# Fitting an antibody to the UPF0250 protein Ssed_3490

A surface that mixes oily and charged groups poses a chemical problem: a binder must cover the nonpolar parts while compensating any polar group it takes out of water. The site considered here, on the UPF0250 protein Ssed_3490 from Gammaproteobacteria, is such a surface.

Target sequence: MLDTKFDELMEFPCAFPYKVVGDASSTLADRVVEVVQRHVPGDYAPTSKTSSKGTYNSITIRVTVQSKEQVETLYTELAAIEGVKRVL

Starting antibody Fv: VH: QVQLVQSGAEVKKPGASVKVSCKASGYTFTKKTIHWVRQAPGQGLEWMGRIKPNSGDTKYAPRLQDRVTMTRDTSTSTVYMELSSLRSEDTAVYYCARLDEPTIDYWGQGTTVTVSS VL: DVVMTQSPLSLPVTLGQPASISCKSSQSLGYKNGPSYLNWFQQRPGQSPRRLIYWMGWRDSGVPDRFSGSGSGTDFTLKISRVEAEDVGVYYCMQAYEFPLTFGQGTRLEIK

Modelled complex:
């Protein structure tokens, strides 16, 4: 478990924003949603941006998380998606 | 409307103590951490510490740890910051603040404490 | 304690021109995959501070989109795309990665 300060500056439950940056792919947003759905079932409408050179996609998704542990689990799982370079 | 309303200005002599109050309204008092931040005249911001109103749990800046005490009264939705053994360098505006993320922050209006001999 | 170093400390800007404020931390403010615990505050003359940016790059509700934050590791930047008269004040970065929470020295933004 990451040693973070999430409980000092935020209350749970919380609509926590994730930004997933990865290799440009028409399926990245769907794969992000699939990971989030495994942990937090819900209706998601992520937004997507493409880098100026078309090399990367940035997927933004807000997830209502219940705990610091859930925040950290989602970081780990999202970072493990094939082609993901960084989760912010 | 969320509000944090602080007690009025204080003038103190070196060696005295001061106790500043911060009354919260417009939200569930026990659910949000209150921070204290001070600002000496013409200077930057200094974090002093925070209190969790539900448990009363506190953390203090190490430089102030021996002189600062933060308490709360849940029946009045009020937090208190007490600074003892005052020195001239404690002259500052003292703020209470809610700094929770991702919700917007709220600050008290500030309380001027002047320590002069 | 994490030391936060801002530059410049004084920033005169012509109305309508961009402004950029640097903040450097003495250590990383997050993990490779995770938020950077860097906040930006604005303090207008005679007012209490107001947060503009949390987690390095997320704007608080009601903050104009001309404000943006970026950075990584230990280097962080606040940008104002087009400075307006209401932007006059002092800007502080603050780290929320570990206790004690610490601020930069402040950057005074003024209109030339």
């Amino acid at each position: 478990m990451l040693d973070t300060k999430f409980d000092e500056l935020m209350e749970f439950p919380c609509a926590f924003p994730y930004k997933v940056v990865g290799d440009a792919s028409s399926t990245l947003a769907d794969r992000v949603v699939e990971v989030v759905q495994r942990h937090v079932p819900g209706d998601y409408a992520p937004t997507s941006k493409t880098s100026s050179k078309g090399t990367y996609n940035s997927i933004t998704i807000r997830v209502t998380v219940q705990s610091k542990e859930q925040v950290e689990t989602l970081y780990t799982e999202l970072a493990a998606i094939e082609g993901v370079k960084r989760v912010l | 409307q969320v509000q944090l309303v602080q007690s009025g200005a204080e003038v103190k002599k070196p060696g005295a103590s001061v106790k500043v109050s911060c009354k919260a309204s417009g939200y569930t008092f026990t659910k949000k951490t209150i921070h204290w931040v001070r600002q000496a005249p013409g200077q930057g911001l200094e974090w002093m510490g925070r209190i969790k109103p539900n448990s009363g749990d506190t953390k203090y800046a190490p430089r102030l740890q021996d002189r600062v005490t933060m308490t709360r009264d849940t029946s009045t939705s009020t937090v208190y910051m007490e600074l003892s053994s005052l020195r001239s360098e404690d002259t500052a505006v003292y703020y209470c603040a809610r700094l929770d993320e991702p919700t917007i922050d709220y600050w008290g209006q500030g309380t001027t404490v002047t320590v002069s001999s | 304690d994490v030391v936060m170093t801002q530059s410049p400390l004084s920033l005169p800007v012509t109305l309508g021109q961009p402004a950029s404020i640097s903040c450097k931390s003495s250590q990383s403010l997050g993990y490779k995959n995770g938020p950077s615990y860097l906040n930006w505050f604005q303090q207008r003359p005679g007012q209490s501070p107001r947060r503009l940016i949390y987690w390095m790059g997320w704007r608080d509700s009601g903050v104009p989109d001309r404000f943006s934050g970026s950075g990584s590791g230990t280097d962080f930047t606040l940008k104002i795309s087009r400075v307006e008269a209401e932007d006059v004040g002092v800007y502080y970065c603050m780290q929320a990665y570990e206790f004690p929470l610490t601020f930069g020295q402040g950057t005074r933004l003024e209109i030339k």

Heavy-chain and light-chain residues carry the prefixes H: and L:, while target residues have none. Numbering runs sequentially along each chain. All structures and binding effects are computed predictions, with no experimental measurement behind them. Each trial modifies the current lead, initially the starting Fv, and is compared with it.

## Trial 1: L:33

The swap is N to L at position L:33 in CDR-L1. The asparagine rests against A79 and V87 and hydrogen-bonds to the V87 backbone. Computed binding is essentially unchanged, and the swap is not kept. Leucine contacts Y75 and A79, while the backbone of L:K32 loses its hydrogen bond to R86. Nonpolar contact may offset the lost polar bonds.

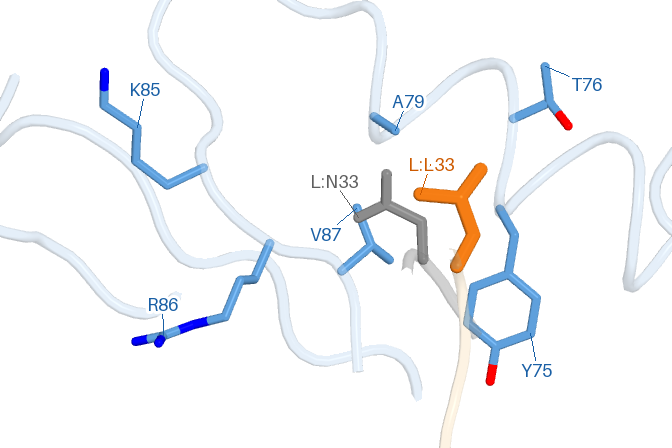
N to L at position L:33, with the old side chain gray, the new one orange, and target residues including Y75, A79 and V87 blue. These views use one predicted model apiece and draw its polar contacts as dashes; a bond that most other predictions lack is treated as absent in the text.

## Trial 2: L:34 and L:58

G to F at position L:34 accompanies W to L at position L:58. The glycine hydrogen-bonds to V87, backbone to backbone, and the CDR-L2 tryptophan covers P17, K19 and T60. The modelled interface deteriorates. The variant cannot be placed reliably, so its contacts are unknown; crowding at L:34 or lost coverage at L:58 could be responsible.

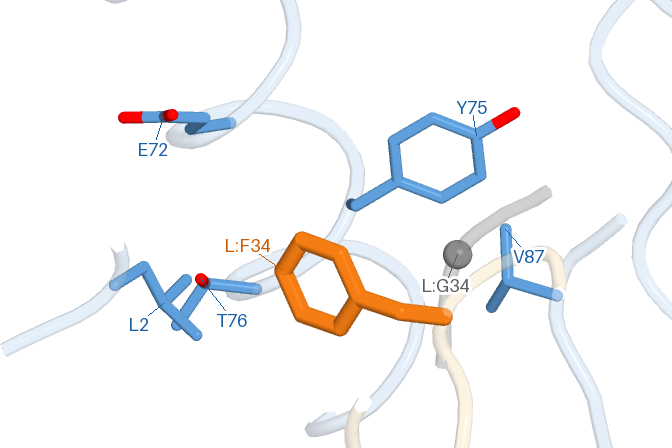
G to F at position L:34, near Y75, T76 and V87.

## Trial 3: H:31 and L:35

This trial combines K to H at position H:31 with P to M at position L:35. The CDR-H1 lysine grazes E11, while the proline nestles against F6 and Y75. Computed binding goes down, and the arrangement of the complex becomes uncertain. Losing the rigid proline may loosen CDR-L1, though neither swap is isolated.

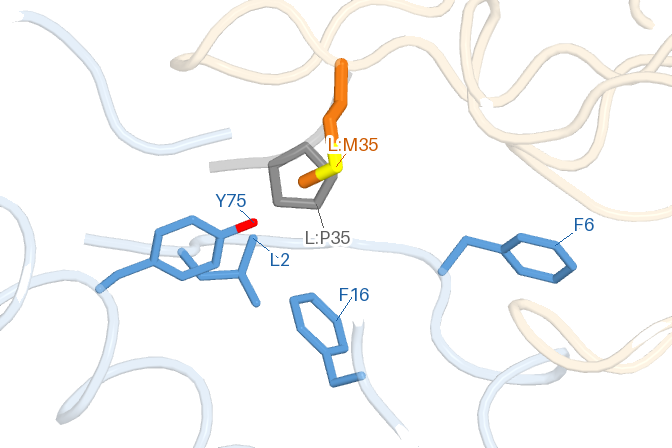
P to M at position L:35, with F6, F16 and Y75.

## Trial 4: H:50

R to H at position H:50 replaces the CDR-H2 arginine that forms a salt bridge with E8. The modelled interface deteriorates, leaving no dependable structure. Histidine is shorter and mostly neutral, so it probably cannot maintain the charge pair.

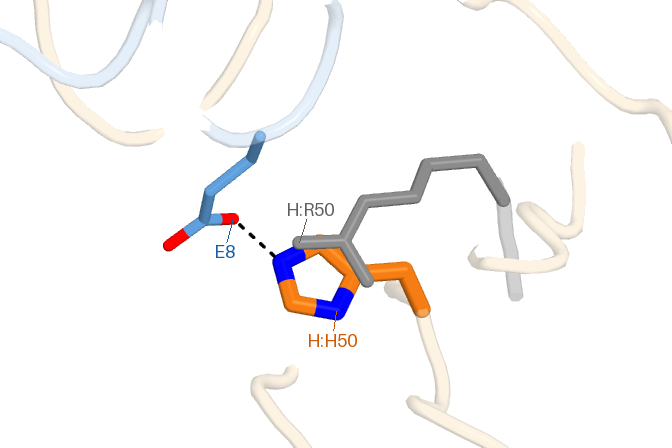
R to H at position H:50, beside E8.

## Trial 5: H:32 and L:34

K to R at position H:32 is paired with G to F at position L:34. The lysine only brushes E11, whereas the glycine bonds to the V87 backbone. Computed binding falls, with no clear placement on the target. The bulky phenylalanine, shared with trial 2, is a plausible but unproven cause.

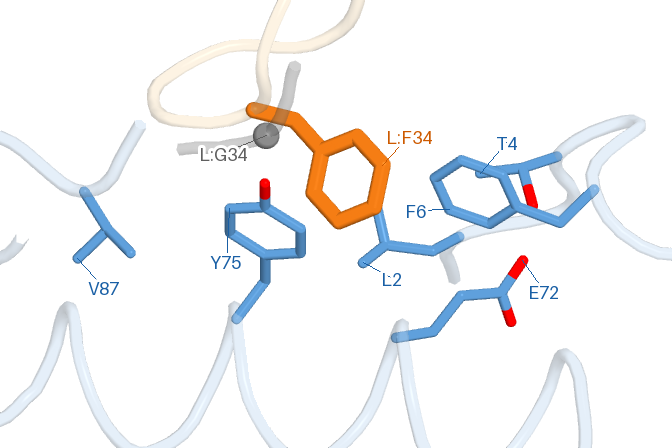
G to F at position L:34, with F6, Y75 and V87.

## Trial 6: L:35

P to E at position L:35 changes the residue lying against F6 and Y75. The modelled interface deteriorates. The new contacts are unresolved, but glutamate would remove a backbone restraint and bring a charge against aromatic rings.

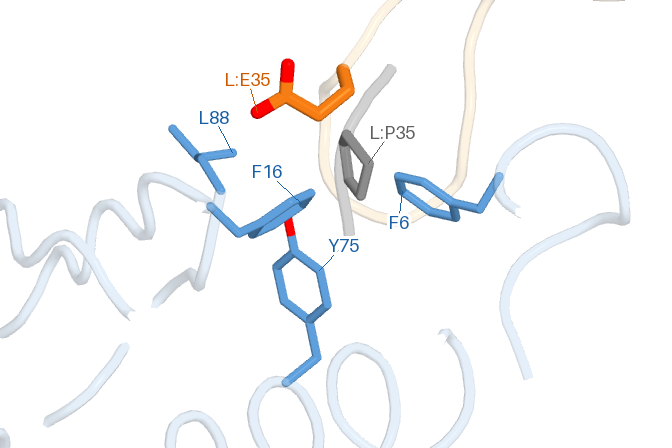
P to E at position L:35, near F6, F16 and Y75.

## Trial 7: H:102 and L:32

The swaps are P to L at position H:102 and K to G at position L:32. The CDR-H3 proline skims C14 and A15, and the lysine backbone bonds to R86. Computed binding drops, and no trustworthy arrangement emerges. Either swap could make its loop more flexible and costlier to order.

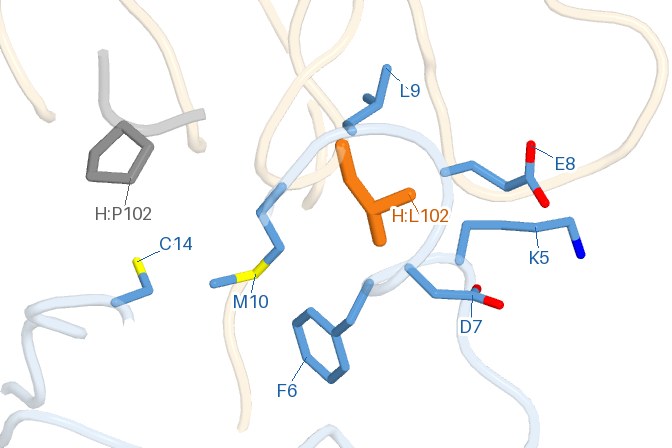
P to L at position H:102, with the variant laid onto the earlier design's pose near L9, M10 and C14.

## Trial 8: L:33 and L:36

N to G at position L:33 comes with S to I at position L:36. The asparagine contacts A79 and V87, while the serine has no consistent target partner. The modelled interface deteriorates, and its geometry is uncertain. A glycine next to L:G34 might slacken the loop, but the swaps cannot be separated here.

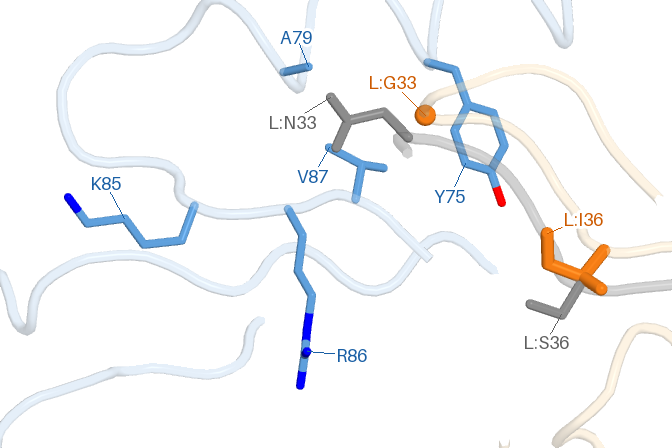
N to G at position L:33 and S to I at position L:36, with A79, R86 and V87.

## Trial 9: L:34

G to N at position L:34 alters only the backbone partner of V87. Computed binding goes down. Without a reliable structure the reason is an inference: the loop may need glycine's small size or its unusual backbone angles.

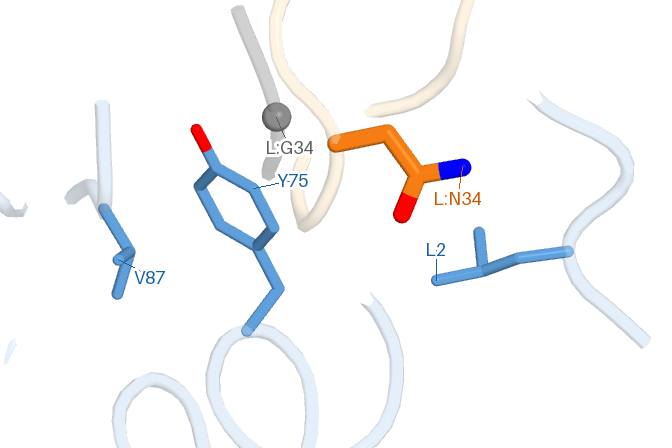
G to N at position L:34, near Y75 and V87.

## Trial 10: H:99 and L:99

L to V at position H:99 joins F to D at position L:99. The leucine lightly touches L9, and the CDR-L3 phenylalanine lies against K5 and E8. The modelled interface deteriorates, with no settled orientation. Aspartate might repel E8 as well as forfeit the ring's contact, although the valine may also contribute.

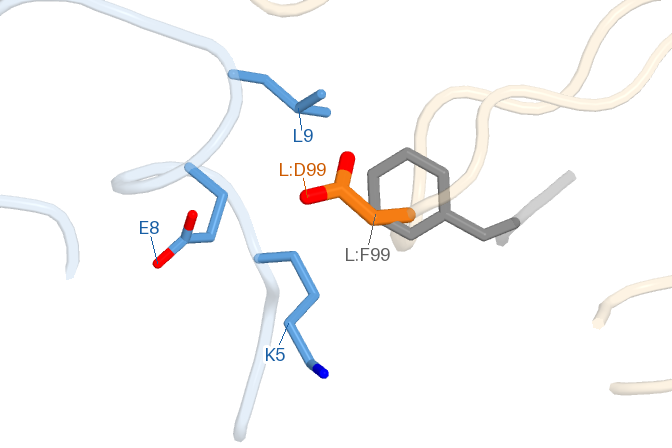
F to D at position L:99, with K5, E8 and L9.

## Trial 11: L:34

G to D at position L:34 puts an acid where glycine bonds to V87. Computed binding declines, and the complex is again poorly defined. That both asparagine and aspartate fare worse suggests a limit on space or backbone shape more than on charge.

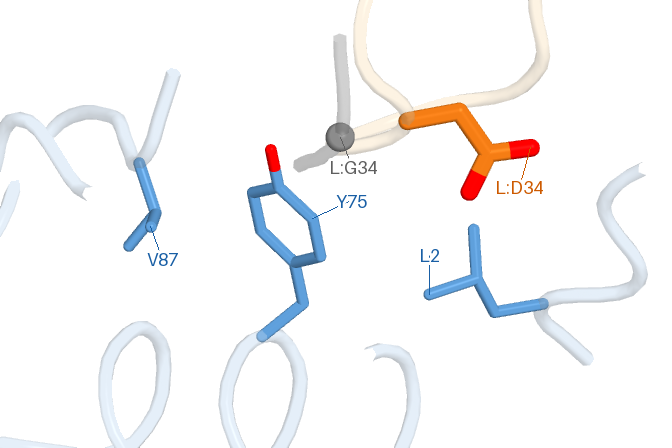
G to D at position L:34, beside Y75 and V87.

## Trial 12: H:32 and L:37

K to R at position H:32 is combined with Y to F at position L:37. The lysine grazes E11, and the CDR-L1 tyrosine contacts T4 and F6. The modelled interface improves greatly, and both swaps enter the current lead.

Arginine lightly touches E11, F12 and P13, while phenylalanine sits against F6, L9 and M10. L:Y31 leaves target residues L2 and D3 for F6 and the K5 backbone, and L:P35 gains F16, although the bond from L:K32 to R86 is lost. Removing the hydroxyl may let the ring settle into a nonpolar patch, but the gain belongs to the pair.

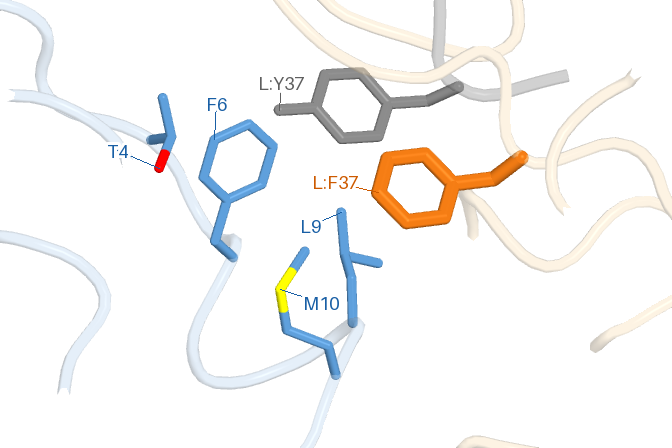
Y to F at position L:37, with T4, F6, L9 and M10.

## Trial 13: L:58

W to E at position L:58 replaces a ring spanning P17, Y18, K19 and T60 on the target's strands. Computed binding falls sharply. Glutamate retains P17 and forms salt bridges with K19 and R62, while L:Y54 loses its hydrogen bond to R62. The charge pairs apparently cannot repay the loss of tryptophan's broad surface.

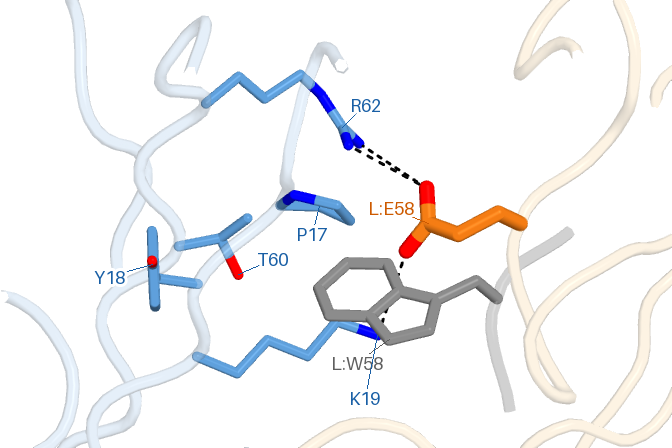
W to E at position L:58, with P17, K19, T60 and R62.

## Trial 14: L:31

Y to N at position L:31 shortens a residue that contacts T4 and F6 and bonds to the K5 backbone. The modelled interface deteriorates severely. Asparagine only brushes target residue L2, L:P35 loses F16, and H:T33 loses its backbone bond to E11. Gains at D7, P17 and R86 do not compensate, suggesting that the tyrosine helps seat the binder.

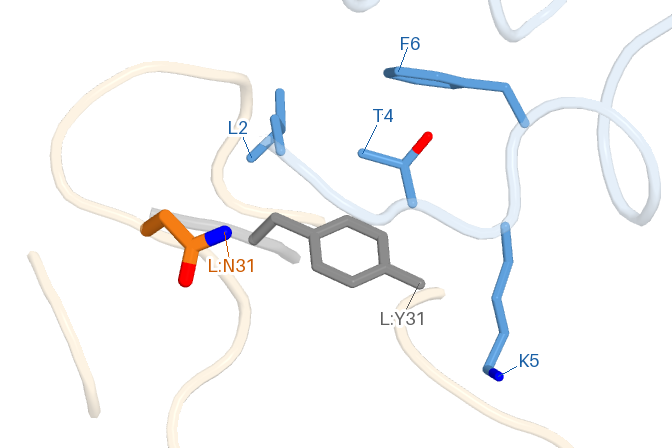
Y to N at position L:31, near T4, K5 and F6.

## Trial 15: L:57

G to L at position L:57 adds a side chain at a CDR-L2 site with no lasting target contact. Computed binding goes up, and the swap is carried forward. Leucine meets L88, and the backbone bond from L:K32 to R86 returns. The benefit probably comes from burying more nonpolar surface.

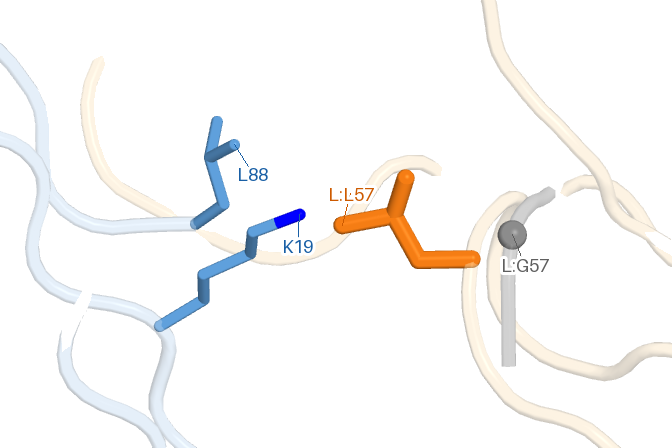
G to L at position L:57, with K19 and L88.

## Trial 16: L:36

S to I at position L:36 enlarges a residue with no regular target partner. The modelled interface improves, making this variant the current lead. Isoleucine grazes R86 and L88, L:N33 gains contact with V87, and L:Y54 loses its bond to R62. Such light contacts explain little; the branched side chain may steady CDR-L1. The result also casts suspicion on the glycine in trial 8, though the background differs.

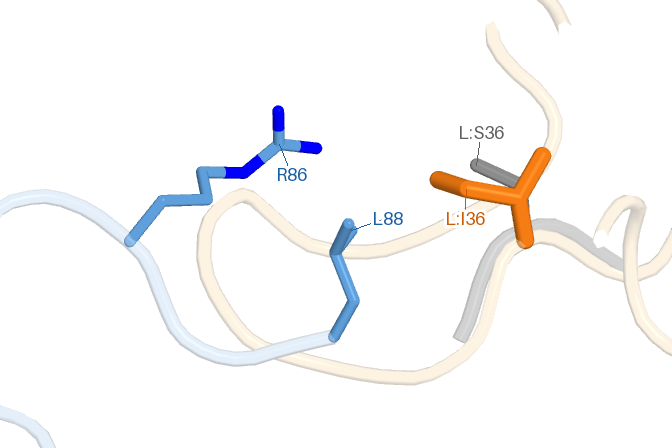
S to I at position L:36, beside R86 and L88.

## Trial 17: L:54 and L:97

Y to M at position L:54 accompanies Y to V at position L:97. The first tyrosine, in the framework, rests on P17. The second, in CDR-L3, contacts K5 and L9 and bonds to K5 through its backbone. Computed binding goes down. Methionine finds no stable partner, valine scarcely reaches K5 and L9, and L:Y31 loses its hold on K5 and F6. Lost aromatic contact at either position may outweigh the contacts gained elsewhere.

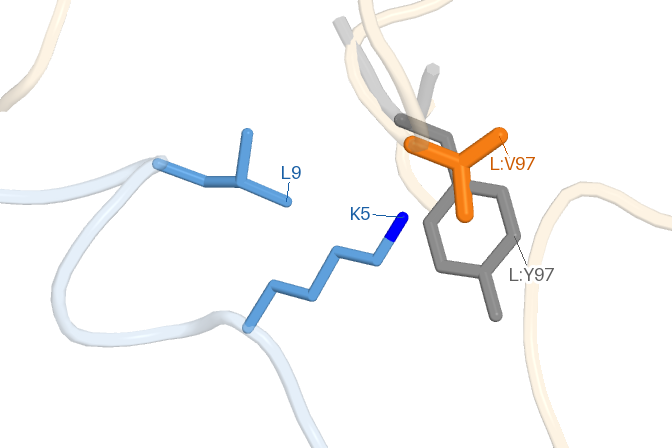
Y to V at position L:97, with K5 and L9.

## Trial 18: H:32

R to S at position H:32 removes a positive side chain that skims E11, F12 and P13. The modelled interface deteriorates markedly. Serine keeps only a faint touch on E11, H:T33 loses its backbone bond to E11, and H:D100 no longer lies against that glutamate. The bond from L:Y31 to K5 also disappears. Arginine may help position CDR-H1 and ease the repulsion between H:D100 and E11.

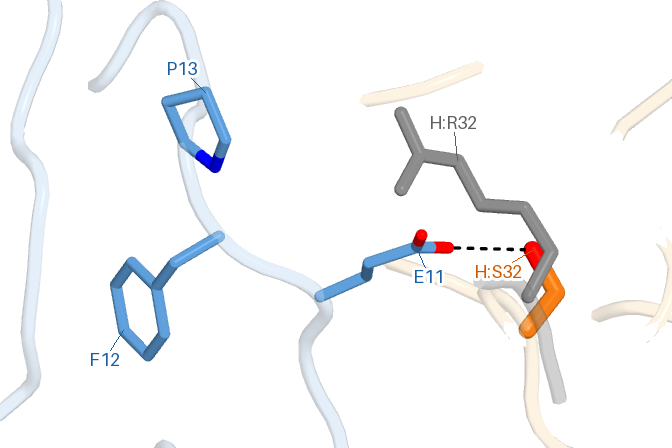
R to S at position H:32, near E11, F12 and P13.

## The resulting design

The best design is the variant from trial 16, with computed binding far above that of the start. It carries K to R at position H:32, S to I at position L:36, Y to F at position L:37 and G to L at position L:57.

Final Fv: VH: QVQLVQSGAEVKKPGASVKVSCKASGYTFTKRTIHWVRQAPGQGLEWMGRIKPNSGDTKYAPRLQDRVTMTRDTSTSTVYMELSSLRSEDTAVYYCARLDEPTIDYWGQGTTVTVSS VL: DVVMTQSPLSLPVTLGQPASISCKSSQSLGYKNGPIFLNWFQQRPGQSPRRLIYWMLWRDSGVPDRFSGSGSGTDFTLKISRVEAEDVGVYYCMQAYEFPLTFGQGTRLEIK

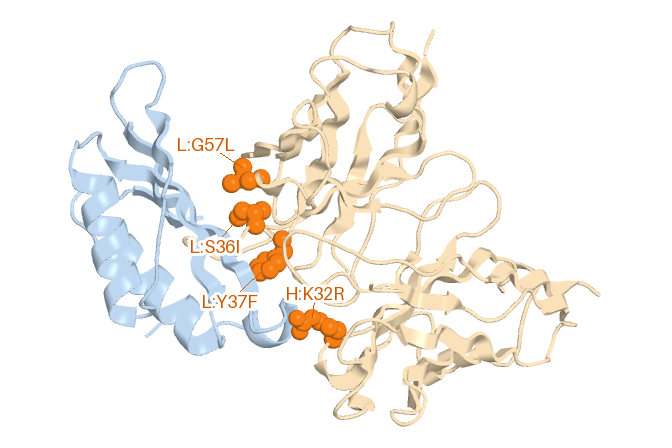
The whole final complex, with the target pale blue, the binder pale orange and side chains that differ from the start as orange spheres.

## What this target wants from a binder

The predictions favor a largely nonpolar light-chain surface. In CDR-L1, the rings of L:Y31, L:P35 and L:F37 gather around F6, reaching also to L9, M10, F16 and Y75. Glycine suits L:34, where the backbone pairs with V87, and isoleucine is preferred to serine at L:36. Position L:33 accepts asparagine or leucine. In CDR-L2, L:W55 and L:W58 cover the region around P17, and leucine at L:57 extends the contact to L88. L:Y54 and L:Y97 also appear worth keeping, though they are tested only together.

On the heavy chain, the predictions favor arginine near the target's glutamates: H:R50 pairs with E8, and H:R32 seems to support the bonding of H:T33 to E11 despite its own light contact.

The models argue against adding a side chain at L:34, putting an acid at L:35 or L:58, shrinking L:Y31, or trading either arginine for a short, neutral residue. At L:58, even new salt bridges are predicted to be a poor exchange for a well-seated aromatic ring.